# A minibinder for bacterial 2-amino-4-hydroxy-6-hydroxymethyldihydropteridine pyrophosphokinase

Our target is this bacterial pyrophosphokinase: MGRAYLSLGSNIDAGRWLAAGVAELRERFGRIDVSPVYRSAAVGFDGPDFLNLAVGLESDLGPEALNDWLHALEDRHGRVRGGDRYASRTLDVDIVLYDDLVLTGAGHLELPRGELRHAFVLKPMADIAPDLRHPVTGQTMAALWAAFPADKEPLSDEKLAL

We start from this minibinder: MILAIAELVDKKTKKTVDILSKEYPKGFVDYGYNKIAYQASKELLRNHGDNPEDYKIIARVVDLDEQ

Folding the sequences together gives this model.
């Protein structure tokens, strides 16, 4: 009974694994909002481009239970069989926002998630939830994107039907 | 087992400001390298994204069964 916004990312076989992640979210949560997919350069190392998208959904799980469920989803997509091997893939799913909650502290559940201030999260969020207000600043996602210096963090559209 | 390690390094001070690591089965060197590097890139943006050019990521894979 909470409204959750997620950021999905991948840098190896990314189109396939983003599609798989979105499909599992639809199966578990029903109707979801899915942003366009964006491509950006790796930051800090010489590596493959990132693909990213945002998802909005209604969750019957609280924020910590949802976070645990998303980690299990990542693990399923990381394994081919139990035990001794991982597939060559990188699917990451983070909760960006959950209702208007503000959570700070140890661990990986930070709300709003810090990456929201960067283009690869903010642009997809503005696409699916332009009128959603940031719970700390009160600005809408659309307003945050309009003020964002986009030349600083270039994105390009990746044409994937999800 | 192998250990994938990514260090986030301040270029000026040469100090490591964050370390991420995870173990993987042997034979997953490329997977572990790319996964840990991707996670470190997100942490760089999350925690140091105002000046990302001041930092670099050093990723490596270590074989835990060797001395």
């Amino acid at each position: 009974m909470g409204r959750a916004y997620l950021s999905l990312g991948s840098n190896i076989d990314a189109g396939r694994w983003l599609a798989a992640g979105v499909a599992e979210l639809r199966e578990r949560f029903g109707r979801i909002d899915v942003s366009p997919v964006y491509r950006s350069a790796a930051v800090g190392f010489d590596g493959p481009d990132f693909l990213n998208l945002a998802v909005g959904l209604e969750s019957d799980l609280g924020p910590e239970a949802l976070n645990d469920w998303l980690h299990a989803l990542e693990d399923r997509h990381g394994r081919v069989r139990g035990g001794d091997r991982y597939a060559s893939r990188t699917l990451d799913v983070d909760i960006v926002l959950y209702d208007d909650l503000v959570l700070t502290g140890a661990g990986h559940l930070e709300l709003p998630r810090g990456e929201l201030r960067h283009a690869f999260v903010l642009k997809p969020m503005a696409d699916i939830a332009p009128d959603l207000r940031h719970p700390v600043t009160g600005q809408t996602m659309a307003a945050l994107w309009a003020a964002f210096p986009a030349d600083k963090e270039p994105l390009s559209d990746e044409k994937l039907a999800l | 087992m192998i250990l994938a390690i990514a260090e986030l390094v301040d270029k000026k001070t040469k100090k490591t400001v964050d370390i991420l690591s995870k173990e993987y089965p042997k034979g997953f060197v490329d997977y572990g390298y790319n996964k840990i590097a991707y996670q470190a890139s997100k942490e760089l943006l999350r925690n140091h994204g105002d000046n990302p050019e001041d930092y670099k990521i050093i990723a490596r894979v270590v074989d835990l069964d060797e001395q």

The structures and binding effects we discuss are all inferred by computation, not observed in experiments.

## Along the binder's helix

We begin with two mutations in the binder's helix, tyrosine 31 to isoleucine and alanine 37 to glycine. Bearing these, the binder is predicted to bind much more strongly, and this becomes our working design. Tyr31 lies against target Ser88 and Arg89, whereas Ile31 keeps only Ser88. Gly37 gives up most of alanine's contact with target Phe45, but binder Tyr33 now reaches that ring, and binder Asn34 gains a backbone hydrogen bond to target Asn11. Smaller side chains may let the helix settle better, though we cannot credit either mutation alone.

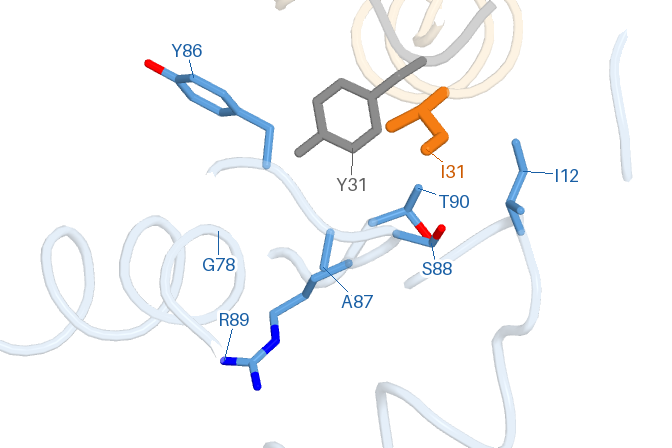
Tyrosine 31 to isoleucine near target Ser88, Arg89 and Thr90, with the old side chain gray, the new one orange and target residues blue. Only one of the repeated predictions is pictured each time, with dashes for its possible hydrogen bonds; the discussion ignores those that don't recur across predictions.

Next we take binder tyrosine 38 to aspartate. The predicted binding outlook is strongly negative. Tyr38 nestles among target Gly9, Asn11, Phe50 and Asp92 and hydrogen-bonds to Asn52; with aspartate, no reliable bound structure emerges. A short acid probably cannot fill that space, and it brings negative charge toward Asp92.

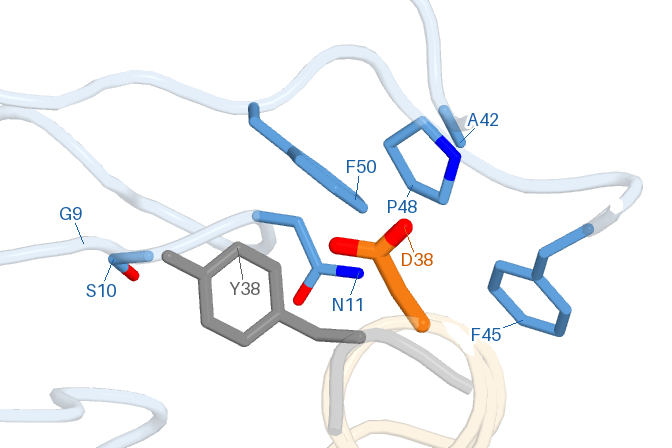
Tyrosine 38 to aspartate, overlaid on the earlier pose, with target Gly9, Asn11 and Phe50.

Now we pair phenylalanine 28 to leucine, in a binder loop, with arginine 46 to glutamate, in the helix. Computed binding deteriorates sharply against the working design. Phe28 rests on target Tyr86 and Ala87, while Arg46 forms a salt bridge with target Glu110 and lies against Glu115. The variant has no dependable pose. Reversing a charge beside those glutamates is a plausible cause, but the leucine may contribute.

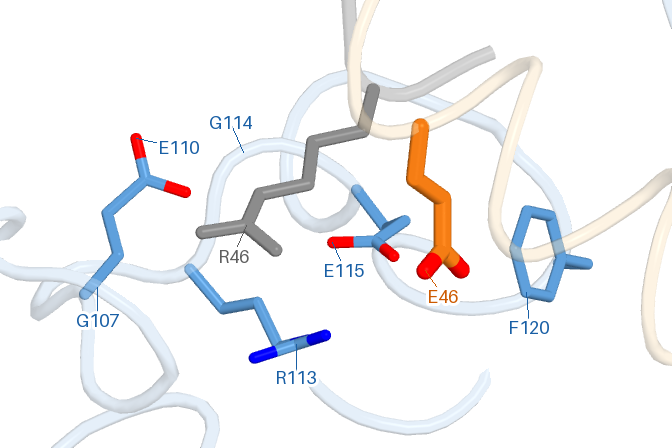
Arginine 46 to glutamate, overlaid on the earlier pose, with target Glu110, Arg113 and Glu115.

What about binder tyrosine 38 to leucine? With this mutation, the binder is expected to bind far less strongly, and again its placement is uncertain. Leucine is hydrophobic, but it has neither the flat ring that lies against target Phe50 nor a hydroxyl for target Asn52. Hydrophobicity alone seems insufficient here.

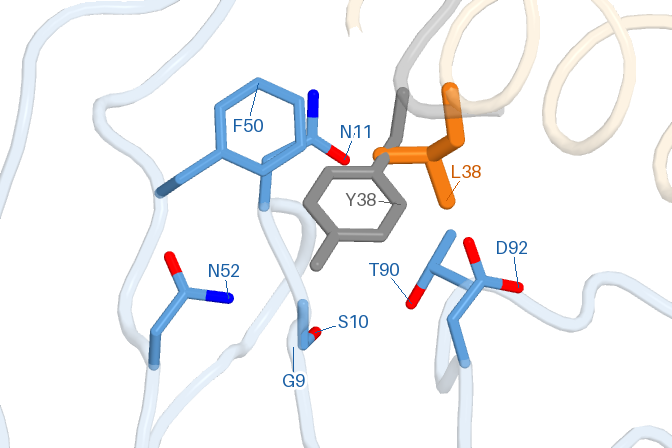
Tyrosine 38 to leucine, with target Gly9, Phe50, Asn52 and Asp92.

Further along the helix, we combine lysine 42 to tyrosine with leucine 45 to asparagine. The outlook for binding is computed to be very poor. Binder Lys42 forms salt bridges with target Asp92 and Asp94, and binder Leu45 sits against target Val43, His118 and Phe120. The variant cannot be placed with confidence. We have removed a complementary charge and made a greasy contact polar, and either could be costly.

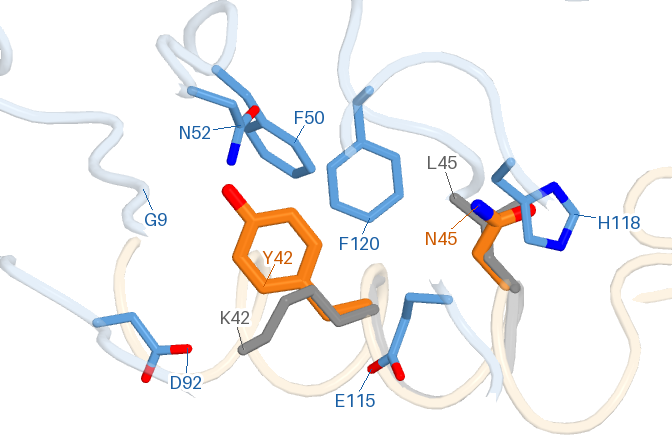
Lysine 42 to tyrosine and leucine 45 to asparagine, overlaid on the earlier pose, with target Asp92, His118 and Phe120.

Back toward the start of the helix, we try isoleucine 31 to valine with lysine 35 to serine. Predicted binding falls far below that of the working design. Binder Ile31 touches target Ser88, while binder Lys35 lies along target Thr90 and hydrogen-bonds to the backbone of Leu91. Both replacements are shorter and may fall short of those partners, but without a trustworthy pose that remains a guess.

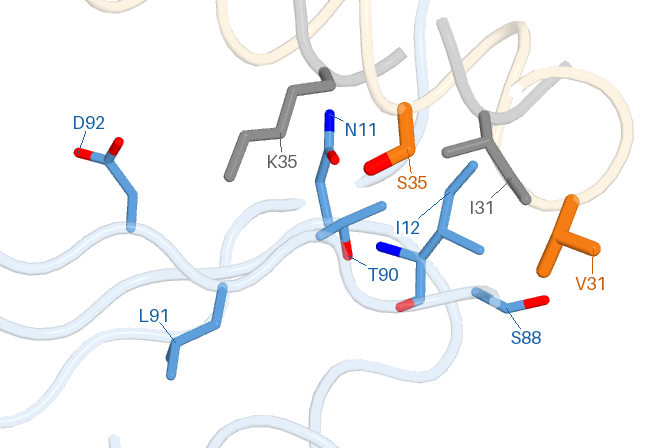
Isoleucine 31 to valine and lysine 35 to serine, overlaid on the earlier pose, with target Ser88, Thr90 and Leu91.

## The flanking strand and loop

On the binder's third strand, we change isoleucine 57 to leucine. Carrying leucine, the binder is predicted to bind less strongly. Both residues make a backbone-to-backbone hydrogen bond with target Gly44 and lie against Gly44 and Phe45, so the contacts do not explain the loss. Isoleucine's general preference for strands is one possibility.

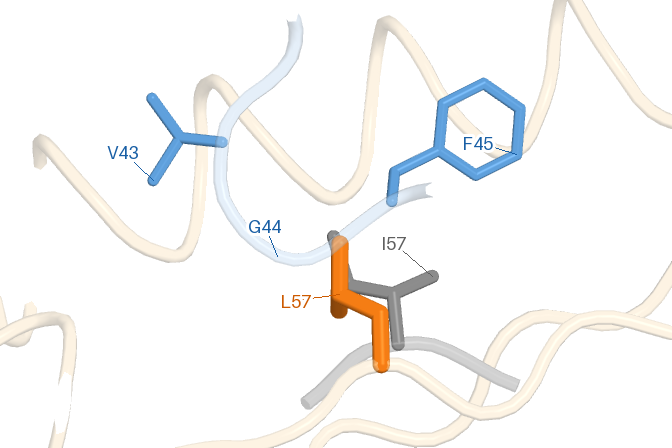
Isoleucine 57 to leucine, with target Val43, Gly44 and Phe45.

In the loop before the helix, we take phenylalanine 28 to glutamate. Here the predicted outlook is positive, and we carry the mutation forward. The ring's contacts with target Tyr86 and Ala87 give way to contact with Ser88, including hydrogen bonds to its side chain and backbone. This stretch of the target appears to suit a hydrogen-bonding partner, which neither phenylalanine nor the earlier leucine offers through its side chain.

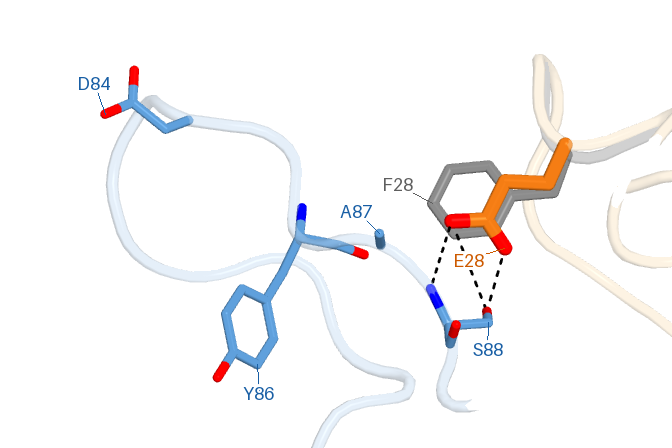
Phenylalanine 28 to glutamate, with target Tyr86, Ala87 and Ser88.

## The middle and end of the helix

We return to binder position 38 and change tyrosine 38 to isoleucine. Modelled binding worsens greatly relative to the working design, and no convincing pose is found. Like leucine, isoleucine presumably cannot reproduce the ring's fit between target Gly9 and Phe50, and its side chain cannot hydrogen-bond to Asn52.

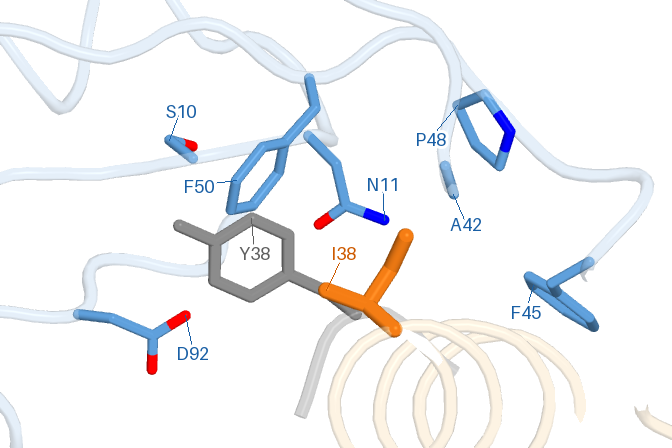
Tyrosine 38 to isoleucine, with target Asn11, Phe50 and Asp92.

At the helix's far end come leucine 45 to methionine and asparagine 47 to arginine. With this pair, the binder is predicted to bind more strongly, so both join the working design. Met45 keeps leucine's contacts with target Val43, His118 and Phe120, along with the backbone hydrogen bonds to Arg117 and His118. Asn47 has no lasting partner, Arg47 only grazes target Arg117, and binder Leu44 loses its contact with target Val43. Flexible methionine might fit this patch better, but the contacts show no clear source for the gain.

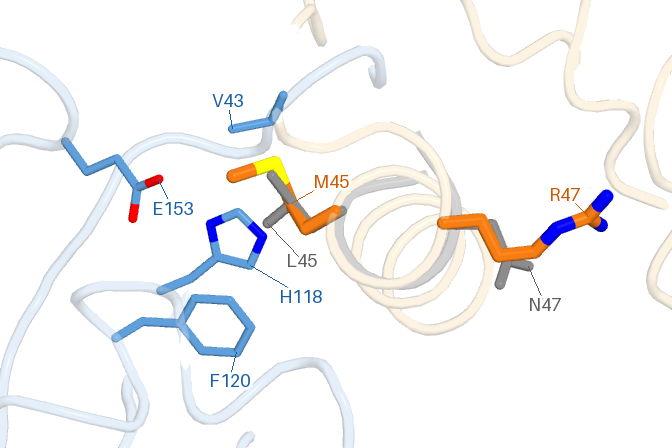
Leucine 45 to methionine and asparagine 47 to arginine, with target Val43, His118 and Phe120.

Now we put two rings on the helix: asparagine 34 to tyrosine and glutamine 39 to phenylalanine. The computed binding outlook is negative. Binder Tyr34 keeps the contacts with target Asn11, Ile12 and Pro48 and adds Phe45. Binder Phe39, however, merely rests on target Asp92, where glutamine makes a hydrogen bond. Elsewhere, binder Ile31 picks up target Ser88, and binder Met45 loses target Phe120. Taking a polar partner from Asp92 may hurt, though we cannot separate the two mutations.

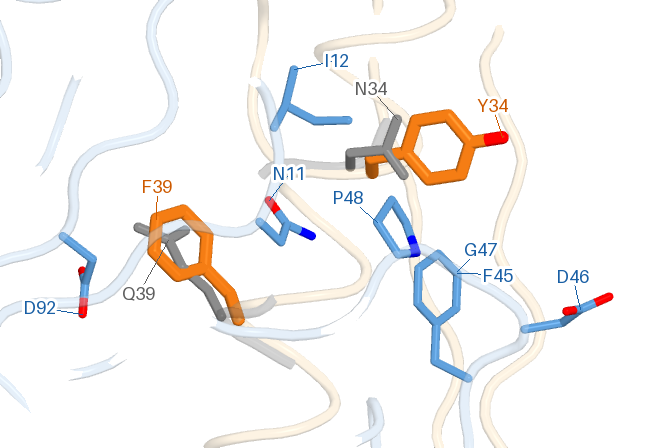
Asparagine 34 to tyrosine and glutamine 39 to phenylalanine, with target Ile12, Phe45, Pro48 and Asp92.

## The strand facing target Phe45

On the third strand again, we enlarge alanine 59 to leucine. Binding is predicted to weaken compared with the working design. Alanine only brushes target Phe45 and leucine makes fuller contact, yet binder Glu28 loses its whole interaction with target Ser88. The extra bulk may shift the binder, so that a local gain costs hydrogen bonds elsewhere.

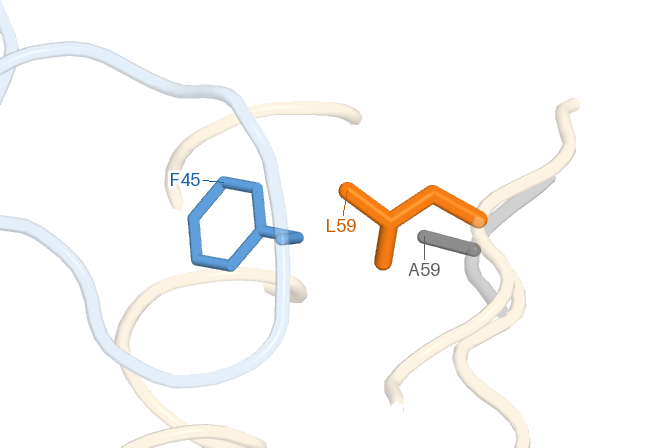
Alanine 59 to leucine, with target Phe45.

## The helix and the loop that follows it

Next we combine lysine 35 to alanine with glycine 49 to proline, in the loop after the helix. Bearing these mutations, the binder is expected to bind about as strongly as before, and we keep the working design. Ala35 loses the hydrogen bond to target Leu91 and only skims Asn11 and Thr90. Pro49 settles against target Arg117, which glycine hardly reaches. Binder Tyr38 gains contact with target Ser10, while binder Met45 and Arg46 lose their backbone hydrogen bonds to target Arg117. Gains and losses may cancel. Notice, too, that a short residue at position 35 cannot by itself explain the earlier result with serine.

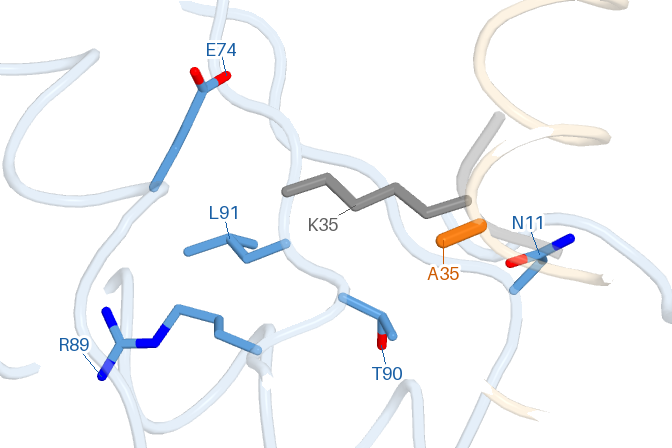
Lysine 35 to alanine, with target Asn11, Thr90 and Leu91.

We then pair glycine 49 to proline with glutamate 43 to serine, in the helix. The predicted outlook is markedly unfavorable. Neither residue at binder position 43 holds a target contact, and Pro49 again meets target Arg117. Binder Tyr24 and Lys35 now engage target Arg89, while binder Glu28 lets go of target Ser88. Serine may weaken the helix, but the local contacts do not account for so large a drop.

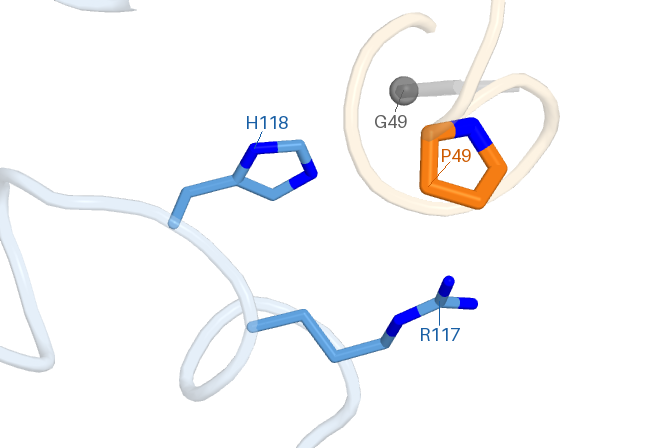
Glycine 49 to proline, with target Arg117 and His118.

Now glycine 49 to proline comes with asparagine 34 to tyrosine. Computed binding declines against the working design. Binder Tyr34 again adds target Phe45 and binder Pro49 adds packing on target Arg117, but binder Met45 and Arg46 lose their backbone hydrogen bonds to that arginine. The added packing may not repay that loss. Neither mutation appears in an improved design, although neither is tested alone.

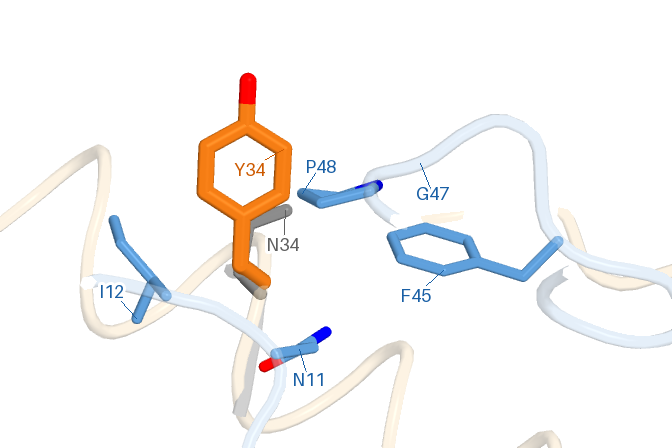
Asparagine 34 to tyrosine, with target Asn11, Ile12, Phe45 and Pro48.

## The pocket around target Phe50

Here we change tyrosine 38 to tryptophan, together with lysine 56 to glutamate on the third strand. So mutated, the binder is predicted to bind much less strongly. Trp38 touches target Phe50, Asn52, Asp92 and Phe120, but loses Gly9, Asn11 and the hydrogen bond to Asn52. Binder position 56 scarcely reaches target Gly44 with either side chain. Its charge reversal may matter, but every replacement of Tyr38 points the same way: this pocket seems to need tyrosine's particular shape and hydroxyl.

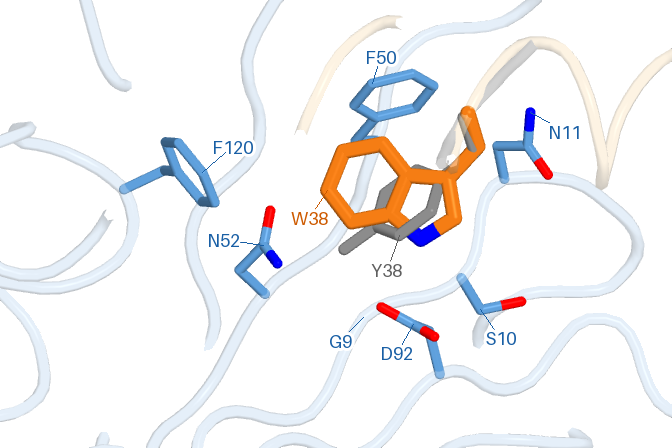
Tyrosine 38 to tryptophan, with target Gly9, Asn11, Phe50, Asn52 and Phe120.

## What this target wants

Our best design overall carries phenylalanine 28 to glutamate, tyrosine 31 to isoleucine, alanine 37 to glycine, leucine 45 to methionine and asparagine 47 to arginine. It has a confidently modelled interface and is predicted to bind far better than the starting design.

Its sequence is: MILAIAELVDKKTKKTVDILSKEYPKGEVDIGYNKIGYQASKELMRRHGDNPEDYKIIARVVDLDEQ

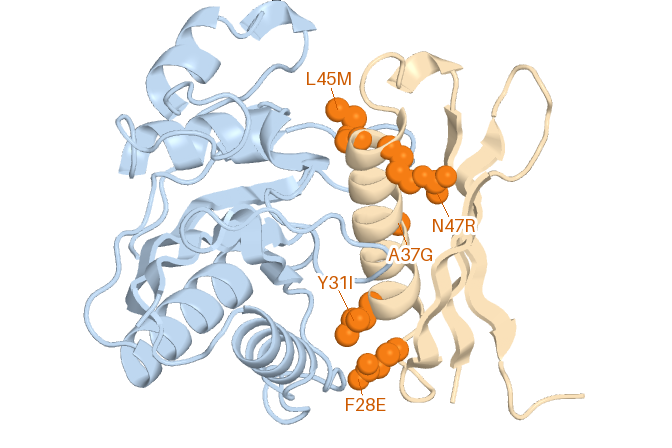
The whole final complex, with the target pale blue, the binder pale orange and side chains that differ from the start as orange spheres.

The predictions favor a helix anchored by binder Tyr38, with its ring against target Phe50 and a hydrogen bond to Asn52. Around it they favor complementary polar groups: binder Gln39 for target Asp92, Lys42 for Asp92 and Asp94, and Arg46 for Glu110. They also favor a hydrophobic residue at binder position 45 against target Val43, His118 and Phe120. Those four positions change only in paired mutations, so their individual weights are less certain.

At the edges, the predictions favor binder Glu28 hydrogen-bonding to target Ser88, Ile57 against target Gly44 and Phe45, and the smaller pair of Ile31 and Gly37. They argue against replacing Tyr38, stripping the partners from the target's acidic residues, or adding bulk toward target Phe45, where closer packing repeatedly comes with lost hydrogen bonds elsewhere.